Scientist: The target is flagellin from Sphingomonadales: MLAFTDPREAYRRSEIEARIQGIGDPGELVRICIEQVVGGLGLALITNKRPDPAARSKALSRALSALIALEMGVDQSAPLAPALMQLYGAAKRSILDSVISFDSEMLGRVRADFVEIGRTLKNA

The starting nanobody, numbered sequentially along its chain, is: QVQLQESGGGLVQPGGSLRLSCAASGTTPPILFWGWYRQAPGKERELVASIILKSIVNYAESVEGRFTISRDNVKNTLYLQMNSLKPEDTAMYYCRDELTGSWGQGTQVTVSS

Here is the predicted structure of the unmutated complex.
């Protein structure tokens, strides 16, 4: 029933973990993870027109793994930590809910938020 | 470079209200990660409120229920509505672009009888 009862099961270790290990700049790690959220949600949303449950599950797992990595990278002592944890937590819940009942409108809004964040990070 | 300018501070009696504004210039996408901070004399600067994206907001416990942070993306402006002001709210208030770390010049809020 629940494909994501353990967050580590959704984690794409070889793809994200290896890339993270090779980067010393925390800002670059964040940018990569944001790109993975956007890409995974984009791929999942394509399945709204061409149903493919396996591709959808894989795409959602990719986005979820990137969100877990983002959460792990939050400096809990930083003033914005509560806001970032709220952002990432809400996105994770949206993905988990869509595993059970796919909601393309909600995931589209989540993706749009992370696209905006990614644009800001590139310009910074 | 982002340039930030606060306004709206002043002298107010306890229980009164003020609305602070922070105008941003020099940025081509709107600022997405905003914070309001305050610094009382002899104290460290502390986060009062933050807003991320459209509506992800967080408040310091000391101001929750009394202060409201908001933003206007068209004007690229951040607001802080401060109600039920107390002498303890007396401070220099600063806005910040949290992504770049840029600060405004500050606006003084003084709550006194």
């Amino acid at each position: 029933m629940l494909a994501f009862t353990d967050p580590r099961e959704a984690y794409r270790r070889s793809e994200i973990e290896a890339r993270i290990q090779g980067i010393g700049d925390p800002g670059e790690l964040v940018r990569i993870c944001i790109e993975q959220v956007v890409g995974g949600l984009g791929l999942a949303l394509i399945t709204n027109k061409r149903p493919d449950p396996a591709a959808r599950s894989k795409a959602l797992s990719r986005a979820l793994s990137a969100l877990i990595a983002l959460e792990m990278g939050v400096d809990q002592s930083a003033p914005l930590a509560p806001a970032l944890m709220q952002l990432y937590g809400a996105a994770k819940r949206s993905i988990l809910d869509s595993v059970i009942s796919f909601d393309s409108e909600m995931l589209g809004r989540v993706r749009a938020d992370f696209v905006e964040i990614g644009r800001t990070l590139k310009n910074a | 470079q982002v340039q930030l300018q606060e306004s709206g501070g002043g002298l107010v009696q306890p229980g009164g209200s003020l609305r602070l504004s922070c105008a941003a210039s020099g940025t081509t996408p709107p600022i997405l990660f905003w914070g309001w901070y305050r610094q009382a004399p002899g104290k460290e600067r502390e986060l009062v409120a933050s807003i991320i994206l459209k509506s992800i907001v967080n408040y310091a416990e000391s101001v929750e229920g009394r202060f409201t942070i908001s933003r206007d993306n068209v004007k690229n402006t951040l607001y802080l509505q401060m109600n039920s002001l107390k002498p303890e709210d007396t401070a220099m208030y600063y806005c910040r672009d949290e992504l770049t770390g840029s600060w405004g010049q500050g606006t003084q809020v003084t709550v006194s009888s």

All structures and binding outcomes here come from prediction, not measurement.

What does the swap L99F do in the binder's CDR3?

Colleague: It is predicted to impair binding. Leucine lies against the target's T120, L121 and A124, while the phenylalanine variant has no reliable pose. The larger ring may not fit these surroundings. The starting design remains our template, the best so far.

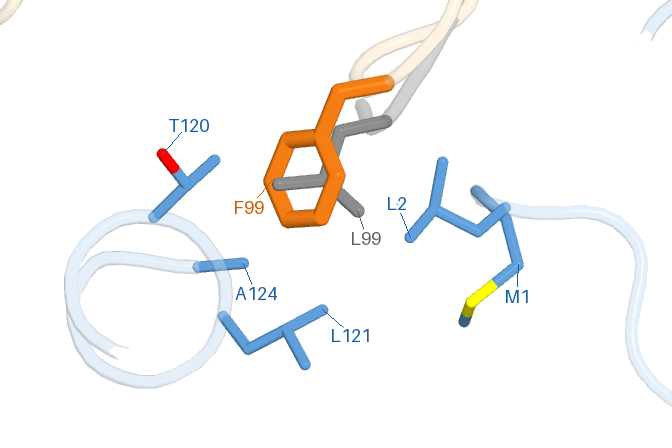
L99F near target M1, L2, T120, L121 and A124, with the old side chain gray, the new one orange and target residues blue. Dashes in these pictures mark polar contacts in a single prediction; only those that persist from model to model count as bonds in the text.

Scientist: And I56V with N58F, in CDR2?

Colleague: Predicted affinity is about the same, so the template stays. Valine keeps the target's Q86 and L87 but loses A83. Phenylalanine keeps P82 but gives up A83 and asparagine's hydrogen bond to Q86. New contacts, from binder F33 to target L80 and binder L53 to target L87, may offset those losses.

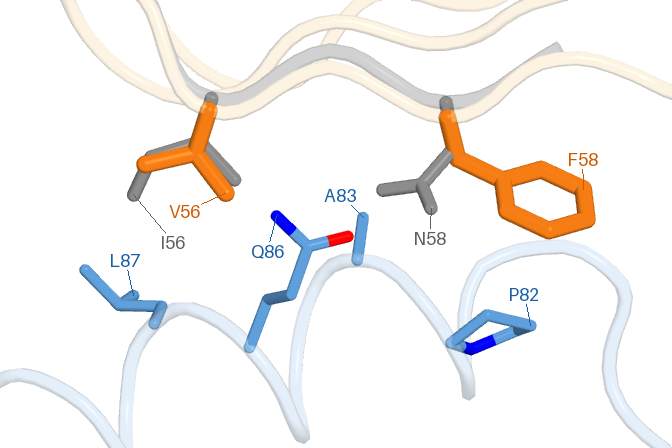
I56V and N58F with target P82, A83, Q86 and L87.

Scientist: What about L32N in CDR1?

Colleague: That variant comes out ahead in the prediction and becomes the template. Leucine only rests against the target's E116, whereas asparagine hydrogen-bonds to both E116 and T120. An amide seems better suited to this polar stretch of helix. Binder L53 also gains contact with E116.

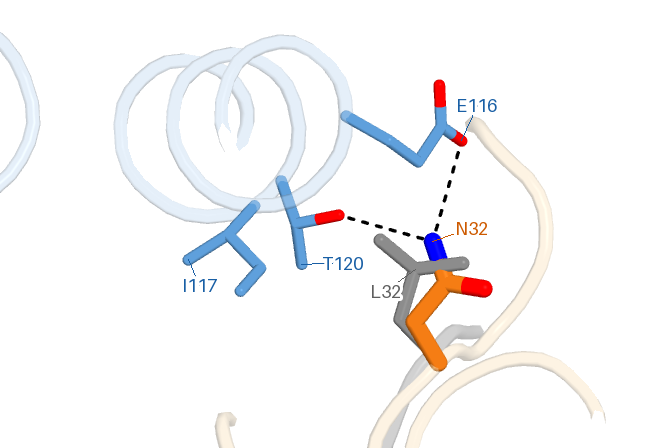
L32N with target E116, I117 and T120.

Scientist: Suppose we combine F33A in CDR1 with I52L in CDR2?

Colleague: Predicted affinity is much lower, and neither swap is kept. In the template, F33 covers the target's L80, I117 and T120, and I52 meets L80, A83 and L84. The variant cannot be placed with confidence. Losing the ring with nothing to replace it could leave a hollow, though the two swaps aren't separated.

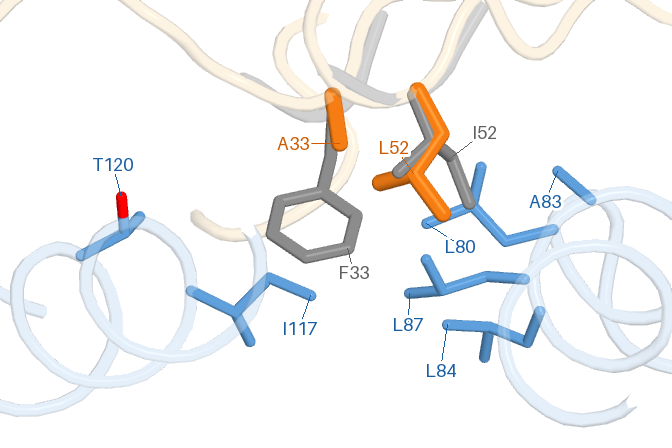
F33A and I52L with target L80, A83, L84, L87, I117 and T120.

Scientist: How does P30G in CDR1 fare with S50T in CDR2?

Colleague: The pair is predicted to improve binding greatly, and both enter the template. Serine only grazes the target's L80 and A83, while threonine settles against L80, plausibly through its extra methyl group. Position 30 has no stable target contact before or after. Glycine could loosen the loop, but its share of the gain is unknown.

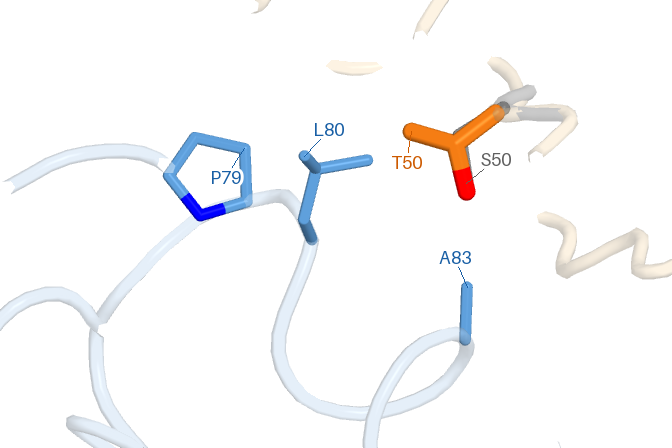
S50T with target P79, L80 and A83, the old binder overlaid on the new pose.

Scientist: What happens with T50S, I52L and L99F together?

Colleague: This variant comes out behind in the prediction, leaving the template unchanged. Serine barely reaches the target's L80, L52 trades L80 for L87, and F99 trades A124 for I117. The binder shifts, with its F33 moving from target I117 and T120 to A83 and L84, and its N32 losing the hydrogen bond to E116. A looser hold on L80 or crowding between the rings could contribute.

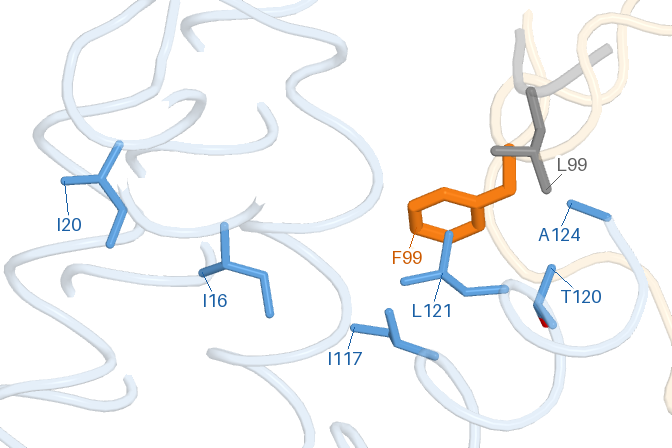
L99F with target I16, I20, I117, T120, L121 and A124.

Scientist: And F33G with I52L and L99F?

Colleague: Predicted affinity is higher, and all three join the template. Glycine gives up the old ring's contacts, but F99 now reaches the target's I20, L80 and T120, leaving L121 and A124. L52 sits against A83, L84 and L87. Binder L53 moves from target E116 to L87, and binder N32 now bonds to E116's backbone.

My inference is that one ring replaces the other over L80 and T120. That would explain why F99 fares poorly with F33 present, and why removing F33 fares poorly with L99 present. No swap earns the credit alone.

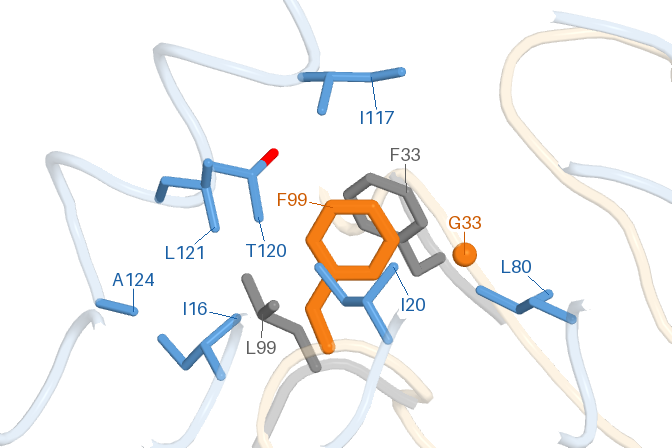
L99F and F33G with target I16, I20, L80, I117, T120, L121 and A124.

Scientist: What do L53R and I56V do in CDR2?

Colleague: They are predicted to impair binding severely, so both are dropped. Arginine forms a salt bridge with the target's D113, keeps I117 and adds E116, but loses L87. Valine also loses L87, keeping A83 and Q86. The salt bridge, and new contacts from binder N32 and F99 to I117, apparently cannot repay the lost hydrophobic cover.

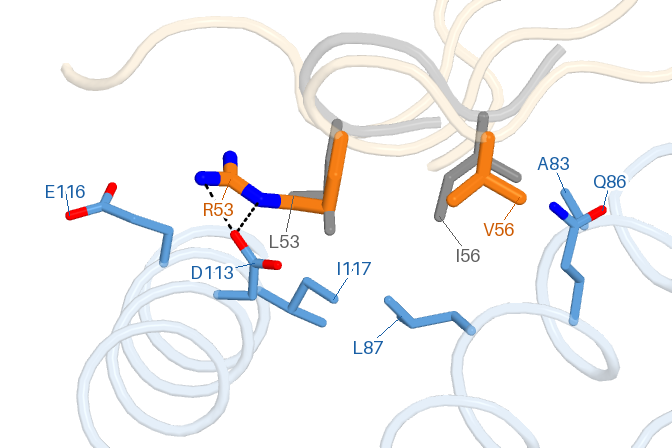
L53R and I56V with target A83, Q86, L87, D113, E116 and I117.

Scientist: How about P29T and W34M in CDR1, plus T50S?

Colleague: The variant falls far behind in the prediction and is set aside. T29 only brushes the target's N123, where proline has no steady contact, and serine again weakens the contact with L80. Neither residue at 34 holds the target, so any effect there is probably indirect, perhaps through the nanobody's core.

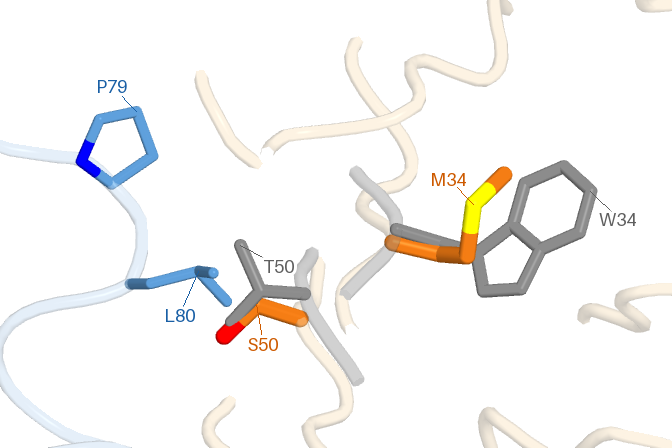
T50S and W34M with target P79 and L80.

Scientist: What if we restore isoleucine with L52I and add G101A in CDR3?

Colleague: Predicted affinity drops sharply, and the template stands. Isoleucine keeps the target's A83 and L84 but trades L87 for L80. Alanine loses glycine's faint touch on target R19, while binder F99 gains I117. These modest changes don't readily explain so large a drop, and either swap could be responsible.

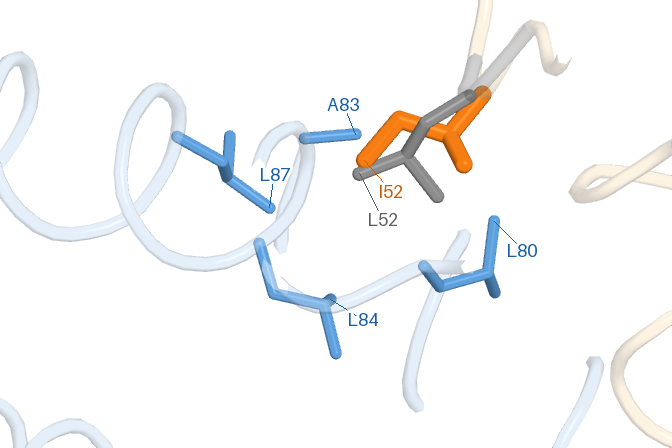
L52I with target L80, A83, L84 and L87.

Scientist: What does T50S do alone?

Colleague: It is predicted to impair binding greatly, so threonine stays. T50 rests on the target's L80, and with serine no dependable pose emerges. Both carry a hydroxyl, which suggests that threonine's methyl group and branched shape are what matter. This swap may also account for much of the loss in the earlier combinations containing it.

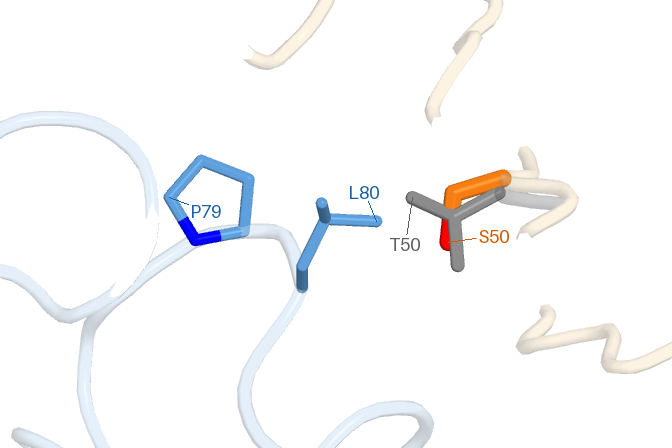
T50S with target P79 and L80, the variant overlaid on the earlier design's pose.

Scientist: And F99Y by itself?

Colleague: Tyrosine comes out far behind in the prediction, and we keep phenylalanine. The pose shifts, and the ring retains the target's T120 but loses I20 and L80. The added hydroxyl probably fits badly among those nonpolar side chains, where it would shed water without an obvious bonding partner.

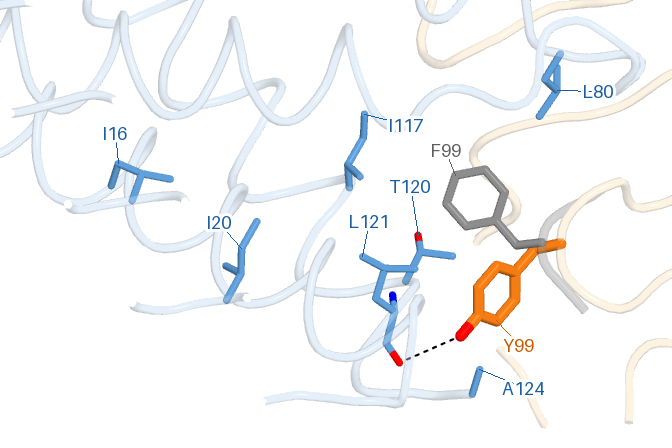
F99Y with target I16, I20, L80, I117, T120, L121 and A124.

Scientist: What about R96W with T100E, both in CDR3?

Colleague: Predicted affinity is far lower, so neither carries forward. Binder R96 sits near the target's R19, a pairing of like charges that tryptophan removes without making a steady contact. Glutamate loses T100's backbone hydrogen bond to R19 and only skims A124. Binder F99 also leaves target L80, so a disturbed loop may outweigh any relief from repulsion.

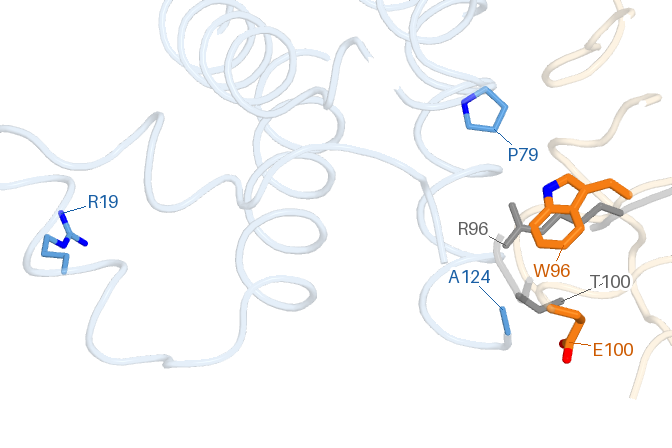
R96W and T100E with target R19, P79 and A124.

Scientist: How do T50S, L53G and F99I fare?

Colleague: Together they are predicted to impair binding heavily, and the template holds. No trustworthy pose appears. Glycine removes the side chain spanning the target's L87, D113 and I117, and isoleucine replaces the ring on I20, L80 and T120. Since T50S is so costly alone, the other two can't be judged.

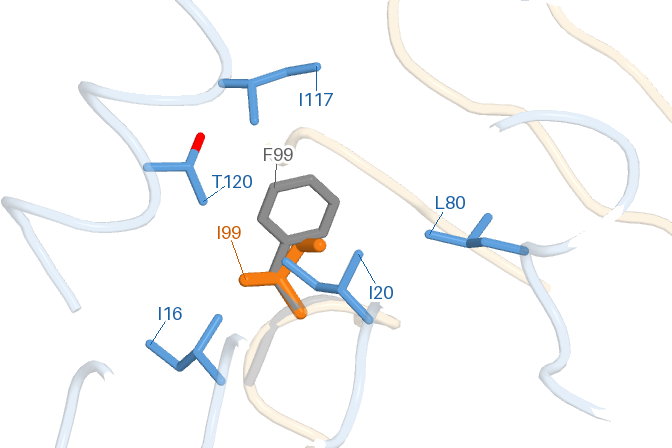
F99I with target I16, I20, L80, I117 and T120, the variant overlaid on the earlier design's pose.

Scientist: And T50S and F99I with G101N?

Colleague: Again the variant lands far behind in the prediction, and nothing is kept. Both smaller residues replace side chains that meet the target's L80, and asparagine adds bulk near its R19. The pose is too uncertain to interpret, and T50S could explain the result without the others.

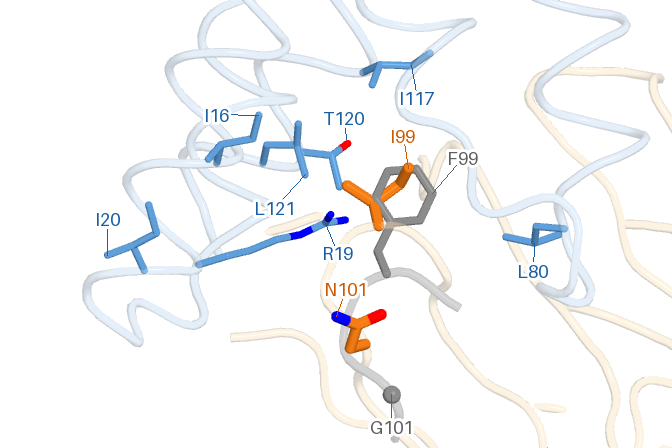
F99I and G101N with target I16, R19, I20, L80, I117, T120 and L121.

Scientist: What about L52D and L53M in CDR2, with E98L in CDR3?

Colleague: Predicted affinity is much lower, and the template is unchanged. Aspartate puts a charge where leucine meets the target's nonpolar A83, L84 and L87, which is chemically the likeliest problem. But methionine also replaces a well-connected leucine, and E98L alters a contact with target L80. With no credible pose, the cause stays open.

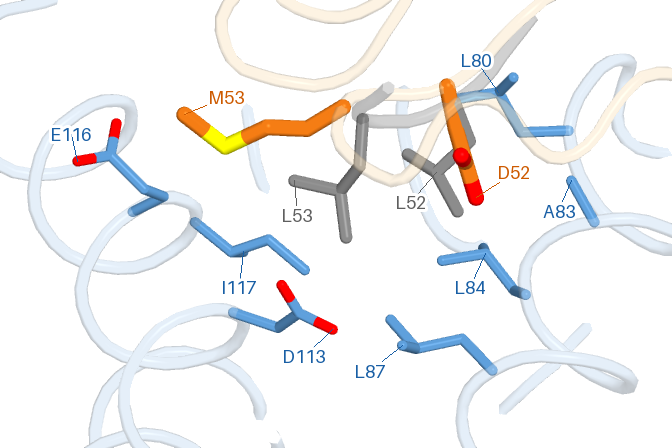
L52D and L53M with target L80, A83, L84, L87, D113, E116 and I117, the variant overlaid on the earlier design's pose.

Scientist: Which design is best overall?

Colleague: The one carrying P30G, L32N, F33G, S50T, I52L and L99F. It comes out far ahead of the start in the prediction, with a confidently modelled interface. Its sequence is: QVQLQESGGGLVQPGGSLRLSCAASGTTPGINGWGWYRQAPGKERELVATILLKSIVNYAESVEGRFTISRDNVKNTLYLQMNSLKPEDTAMYYCRDEFTGSWGQGTQVTVSS

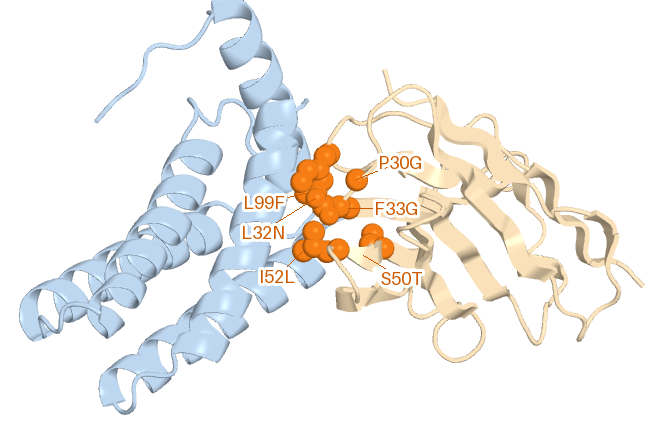
The whole final complex, with the target pale blue, the binder pale orange and side chains that differ from the start as orange spheres.

Scientist: So what does this target want from a binder?

Colleague: The predictions favor close, largely nonpolar cover of its helical face. Target L80 is central, met by binder T50, E98 and F99. Single swaps support threonine over serine at 50 and phenylalanine over tyrosine at 99, where the ring is favored in company with G33 and L52. The binder's aliphatic L52, L53 and I56 converge on target L87, and its framework L47 rests on target P79.

Around that patch, the predictions favor hydrogen bonds, best supported by binder N32 reaching target E116 and T120. The best design also bonds binder N58 to target A83 and Q86, though that position appears more tolerant, and the backbone of binder T100 to target R19.

They argue against serine at 50 and tyrosine at 99. More tentatively, since these come from combined swaps, they disfavor charges at 52 or 53, uncovering target L87, and having rings at both 33 and 99 or at neither.